# Fitting a minibinder to a putative DNA glycosylase

This site on a putative 3-methyladenine DNA glycosylase from Actinomycetota posed a mixed chemical problem. It presented aromatic rings and a methionine, which tend to favor burial, alongside arginines, whose charges are costly to remove from water. A binder had to accommodate both on one small surface.

Target sequence: MSIRRDVLAGPVLEVAPALLGARLTHAGVTLRLTEVEAYAGAVDPGSHAFRGRTPRTAVMFGPAGHLYVYFTYGMHFCANVVTGPEGQASAVLLRAGEVVAGHEVAAARRPGVRERDWARGPARLARTLAFGRDENGLDLLDPAGPGRLEPPAEPPPTGAVRTGPRVGVSGPGGDGDDFPWRFWLADEPTVSVYRPAVRRRRD

Starting sequence of the 84-residue helical binder: MSEAEIMEQVHELAYEIIKALMAVLTPEEREEFIRAGEDFDDSPDETKRAFFELIRKLLRRHRDYPEALRALKLLDELMRKYFR

Computed backbone of the complex, before any changes:
């Protein structure tokens, strides 16, 4: 029931919205994805791979369907699904989701947090799914693996997919006209709060 | 030194600081720290500075531990590189 690798190997701007509603399972919790962002590597000033391959970004250049987990300066992990052909560094940041199975596990992992907020933001999502450094490079399409990425149970209703600027991206990559590369499901309470980076006038 | 190399250094400093914090923080302080940092990447610079100042406060509270003293020095270096 996993998504096919050739689907995830496609262009990131097609893959990202297609992941809305997909179910991601790890460590006893299943999330339905409600918000994602696309990062297109060398052509994208907002991408970790904009300036090329580093030891940290190496996973992004590998096969599609692998998890790219990085440690942020907020001292939390964030998780991405690698997309595109091998050798090209594109990925979909997993920003938010609704827990649909494993509620008792999620509650224990997220003490004092309302269910709506368990995975409402990329660091929160990674904590709820127990993604850390050891999960960097995990193949989500391996049927014997500890993680699983499954297609949406139903396609989103017509018009349910919204687009807009990526959250917290500084500089040109945060521009909503040039990079409307955040995708979310309308009317989903788990979608994170949008906070624009400081915007500069377009010249 | 390239921007990429500087940011890799900042990344490694952050990882060392978190290891020190997890070694010394009480369970209540750990939850405070975790919640304060969850939206860091989505936040403006003044909020990011406030998060780093929370880390400093927590580390100073535990300055009897060698891990905390070392992490305070690493935090100074991290902030110099991050906000350069």

All structures and binding outcomes here were computed rather than measured. Each mutant was made from, and compared with, the best design so far, called the template. Swaps were always in the binder and were carried forward only where stated.

## Alanine in place of Asp39

Alanine in place of Asp39 gave a far worse predicted binder. The helix 2 aspartate had formed a salt bridge with target Arg124, and without it the binder could not be placed reliably. That charge pair probably helped anchor the complex.

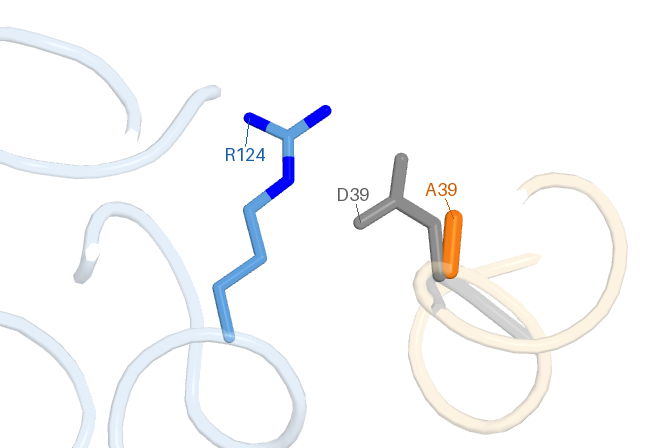
Alanine (orange) in place of Asp39 (gray), with target Arg124 (blue). Here and below, any dashes link polar atoms that lie close in one sampled model; some don't hold up in repeat predictions, and the text doesn't count them.

## Asparagine in place of Phe40

Consider asparagine in place of Phe40, which hurt predicted binding. The loop phenylalanine had rested against target Tyr73 and Gly74, whereas asparagine only grazed Gly74, and binder Ile34 lost its hold on target His76. A polar amide seemed a poor cover for this patch.

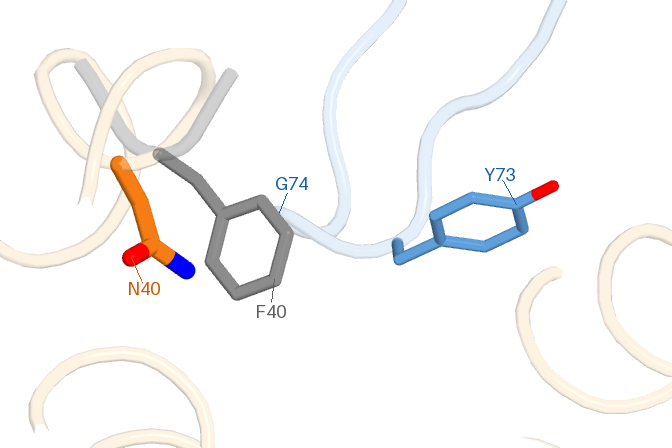
Asparagine in place of Phe40, with target Tyr73 and Gly74.

## Aspartate in place of Tyr15

Against the template, aspartate in place of Tyr15 likely tied on predicted binding. The helix 1 tyrosine had lain against target Phe71 and Arg133, which aspartate hardly reached. That packing appeared dispensable here.

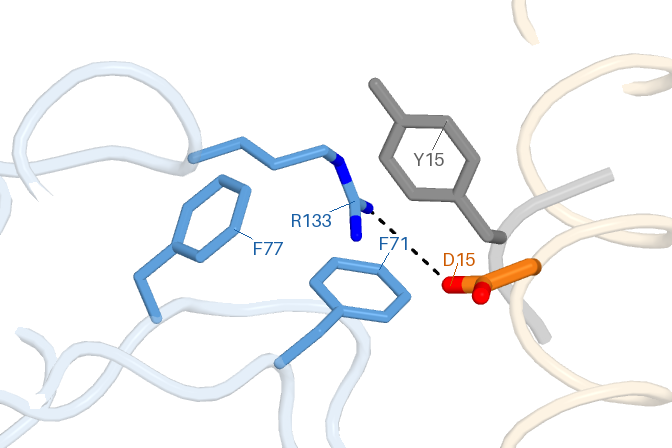
Aspartate in place of Tyr15, with target Phe71, Phe77 and Arg133.

## Tyrosine in place of Glu3

Computationally, the mutant with tyrosine in place of Glu3 bound comparably to the template. Near the start of helix 1, a salt bridge to target Arg51 gave way to packing against the same arginine. Either the exchange was even or the position mattered little.

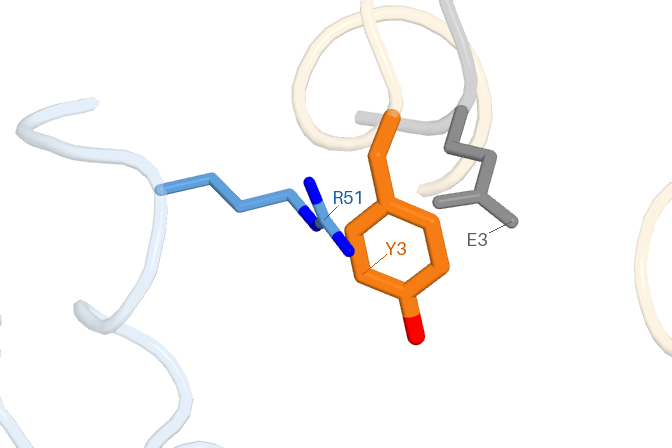
Tyrosine in place of Glu3, with target Arg51.

## Valine in place of Phe40, leucine in place of Tyr82

With valine in place of Phe40 and leucine in place of Tyr82, predicted affinity improved. Valine still covered target Tyr73 and Gly74, and leucine, in helix 4, still met Tyr73. Binder His11 and Ala14 gained contacts with that tyrosine, suggesting that smaller nonpolar side chains let helix 1 settle closer. Neither swap could be credited alone, and both entered the template.

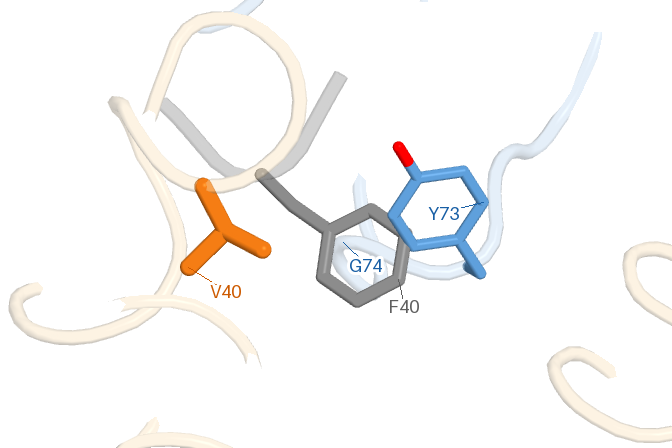
Valine in place of Phe40, with target Tyr73 and Gly74.

## Alanine in place of Arg35

Alanine in place of Arg35 made a worse predicted binder. The helix 2 arginine had only brushed target Pro111, and alanine scarcely met target Arg124. Yet the binder shifted, and its His11 lost contacts with target Arg56, Thr72 and Tyr73. The local contacts did not explain the movement.

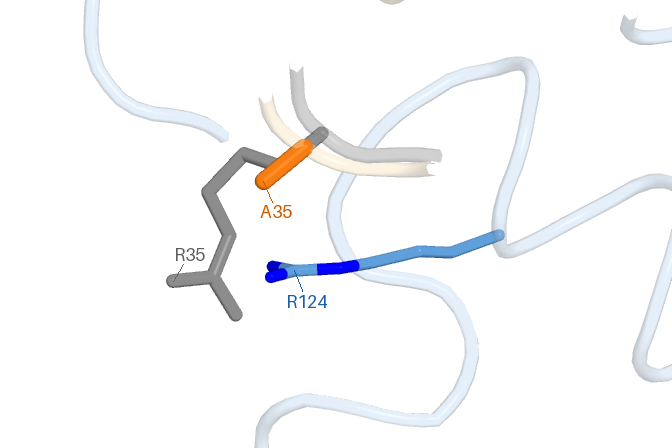
Alanine in place of Arg35 near target Arg124, with the old binder overlaid on the new pose.

## Aspartate in place of Ile34

Take aspartate in place of Ile34, which weakened modelled binding. This helix 2 position stayed against target Arg127 and even gained a salt bridge to it. The pairing may not have repaid the cost of stripping water from a carboxylate.

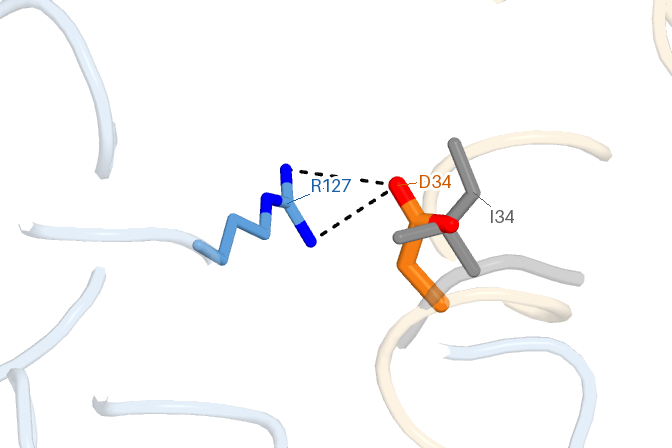
Aspartate in place of Ile34, with target Arg127.

## Glutamate in place of Asp42

Against the template, glutamate in place of Asp42 likely won on predicted binding, by a wide margin. The loop residue kept its salt bridge to target Arg95 and its packing against Val167, and now reached Gly168 too. Binder Lys48 also gained a hydrogen bond to target Tyr73. An extra methylene plausibly let the charges pair in a better geometry. This mutant became the template.

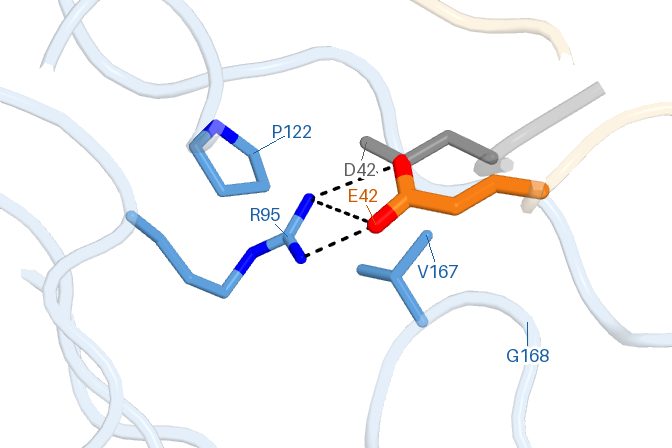
Glutamate in place of Asp42, with target Arg95, Val167 and Gly168.

## Glutamine in place of Asp41

In the calculations, the mutant with glutamine in place of Asp41 bound less well than the template. The loop aspartate had hydrogen-bonded to target Thr72, His76 and the Gly74 backbone. Of these bonds, glutamine kept only that to Thr72, suggesting that the longer, neutral side chain fitted the network poorly.

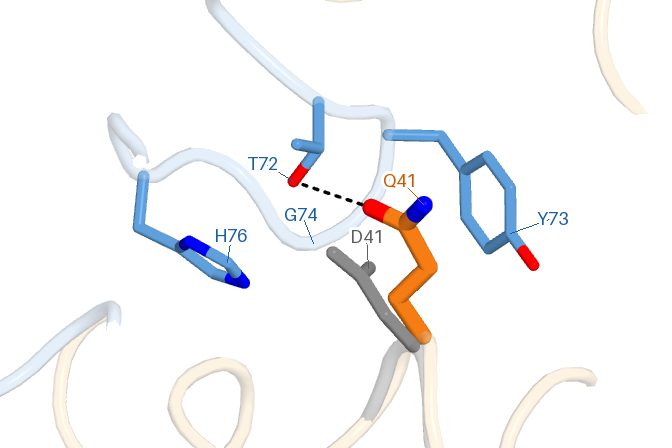
Glutamine in place of Asp41, with target Thr72, Gly74 and His76.

## Tryptophan in place of Ala14, valine in place of Ile17

With tryptophan in place of Ala14 and valine in place of Ile17, predicted affinity fell sharply. In helix 1, alanine had nestled among target Phe71, Tyr73 and Met75, while isoleucine touched Met75. The mutant had no dependable bound arrangement. Crowding by tryptophan was a plausible cause, but the swaps were not tested separately.

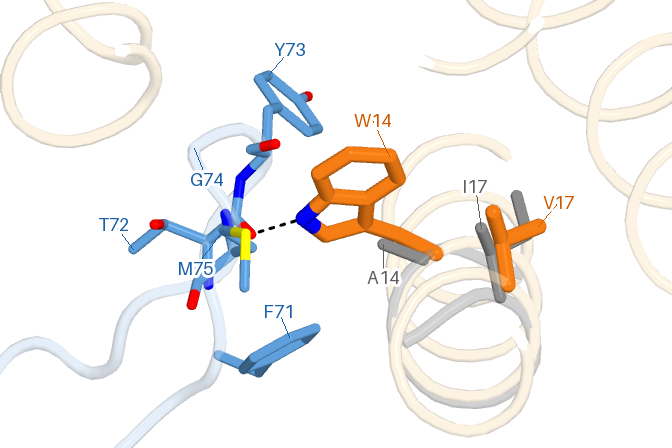
Tryptophan in place of Ala14 and valine in place of Ile17, with target Phe71, Tyr73 and Met75.

## Tryptophan in place of Ser43

Tryptophan in place of Ser43 produced a far worse predicted binder. Both loop residues merely skimmed target Arg195, but binder Val40 lost contact with target Tyr73, and binder Glu42 with target Gly168. The bulky ring may have disturbed its neighbors.

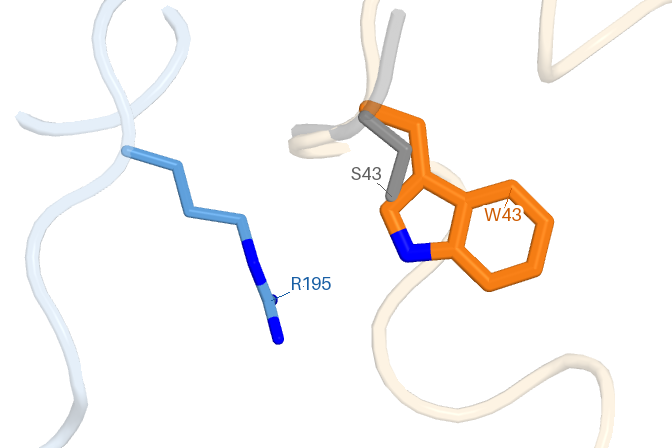
Tryptophan in place of Ser43, with target Arg195.

## Leucine in place of Glu42

Next came leucine in place of Glu42, which badly hurt predicted binding. The salt bridge to target Arg95 vanished, and leucine lay by target Val169 and Ser170 instead. The binder shifted, breaking bridges to target Arg110 and Arg127, so the glutamate probably helped set its overall position.

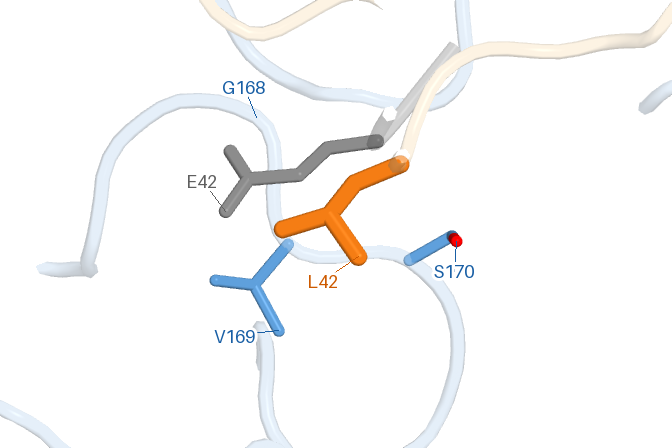
Leucine in place of Glu42 near target Val169 and Ser170, with the old binder overlaid on the new pose.

## Alanine in place of Tyr15, glutamate in place of Asp39

Against the template, alanine in place of Tyr15 with glutamate in place of Asp39 likely lost on predicted binding. Alanine surrendered the packing against target Phe71 and Arg133, while glutamate kept the bridge to target Arg124 and added one to Arg195. Position 15 had tolerated aspartate earlier, so lost packing was not a sure explanation, and either swap could have been responsible.

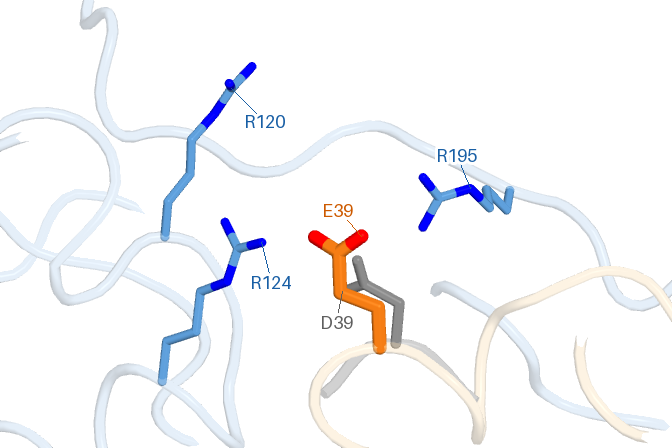
Glutamate in place of Asp39, with target Arg120, Arg124 and Arg195.

## Leucine in place of Asp41, isoleucine in place of Phe52

Computationally, the mutant with leucine in place of Asp41 and isoleucine in place of Phe52 bound far less well than the template. Leucine touched target Thr72 but lacked aspartate's hydrogen bonds, and helix 3 position 52 let go of target Tyr73. Both losses may have contributed.

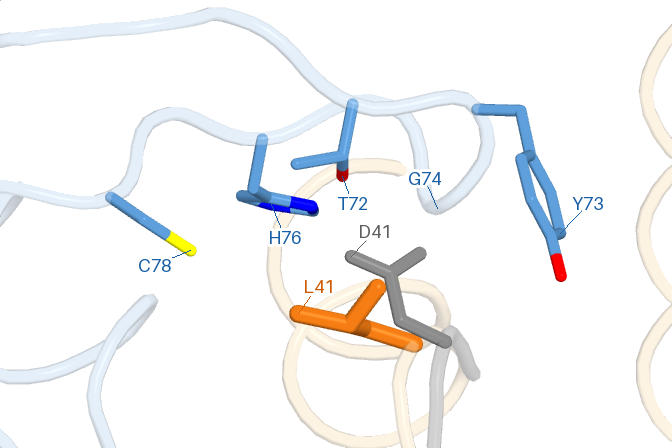
Leucine in place of Asp41, with target Thr72, Tyr73, Gly74 and His76.

## Leucine in place of Ile18

With leucine in place of Ile18, predicted affinity was retained. Both isomers lay against target Phe71 and Met75 from helix 1, so their branching apparently mattered little.

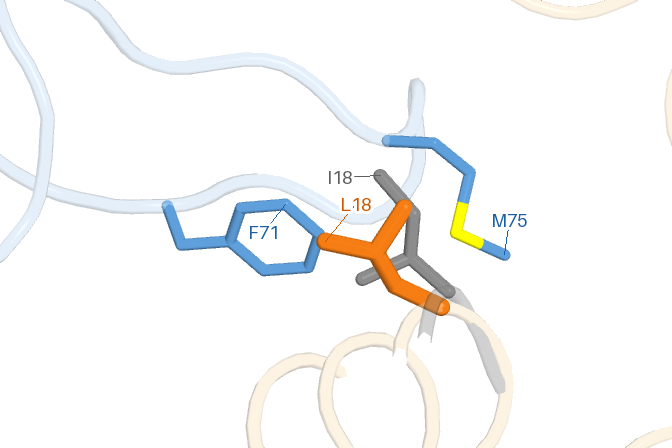
Leucine in place of Ile18, with target Phe71 and Met75.

## Methionine in place of Glu42

Methionine in place of Glu42 yielded a far worse predicted binder. As with leucine, the bridge to target Arg95 disappeared and the binder shifted, bringing this residue to target Val169 and Ser170. Length and flexibility seemed no substitute for charge.

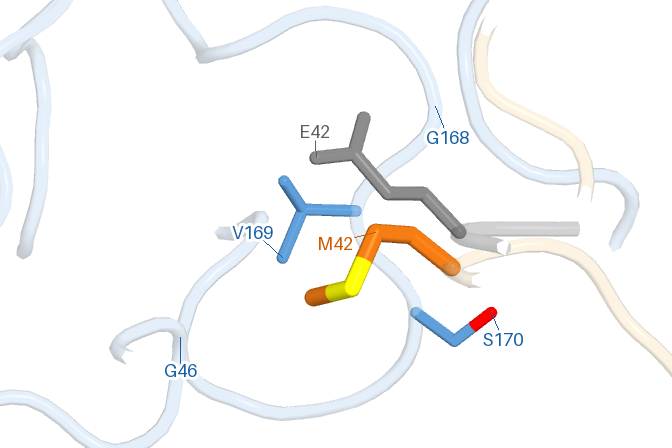
Methionine in place of Glu42 near target Gly46, Val169 and Ser170, with the old binder overlaid on the new pose.

## Aspartate in place of Ile34, on the Glu42 template

Consider again aspartate in place of Ile34, which this time hurt predicted binding severely. It bridged to target Arg127 as before, but binder Glu31 lost its own bridge to that arginine. The acids may have competed, adding to the cost of replacing a nonpolar contact.

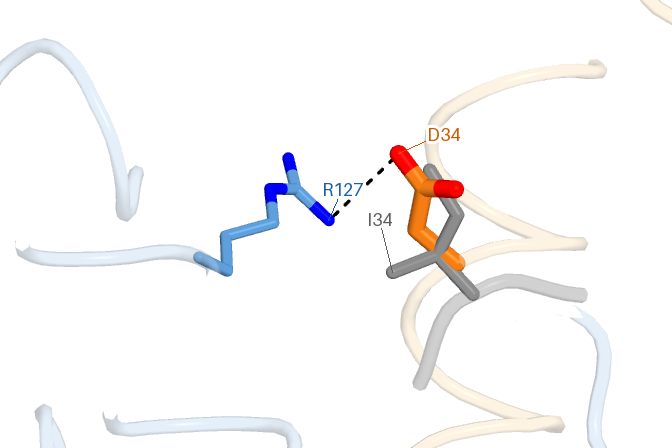
Aspartate in place of Ile34, with target Arg127.

## Tyrosine in place of Ile18

Against the template, tyrosine in place of Ile18 likely won on predicted binding. Its partners remained target Phe71 and Met75, so new contacts did not explain the gain. An aromatic ring may have suited the neighboring ring and sulfur better than isoleucine or leucine did. The swap was kept.

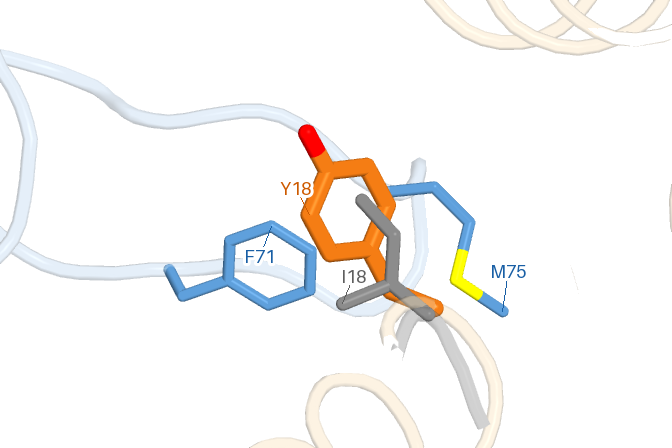
Tyrosine in place of Ile18, with target Phe71 and Met75.

## What this target wanted from a binder

The best design carried Tyr18, Val40, Glu42 and Leu82, and was predicted to bind far better than the start.

Its sequence: MSEAEIMEQVHELAYEIYKALMAVLTPEEREEFIRAGEDVDESPDETKRAFFELIRKLLRRHRDYPEALRALKLLDELMRKLFR

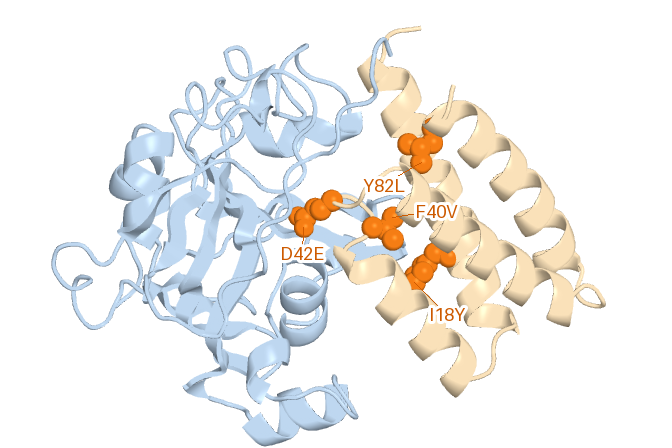
The final complex, with the target pale blue, the binder pale orange and side chains that differ from the start as orange spheres.

The predictions favored a close, largely nonpolar cover over target Phe71, Tyr73 and Met75. The binder supplied it with a small residue at 14, an aromatic one at 18, and valine and leucine together at 40 and 82. They also favored precisely placed binder acids: Asp39 facing target Arg124, Asp41 bonded to target Thr72, Gly74 and His76, and the longer Glu42 reaching target Arg95. Binder positions 3 and 15 each tolerated a very different residue.

The predictions argued against neutralizing those acids, putting a polar amide at 40, trimming Arg35 to alanine, or adding bulk at 43 and possibly 14. Nor did every target arginine call for another acid: at binder position 34, nonpolar isoleucine was favored over aspartate despite the salt bridge that aspartate made.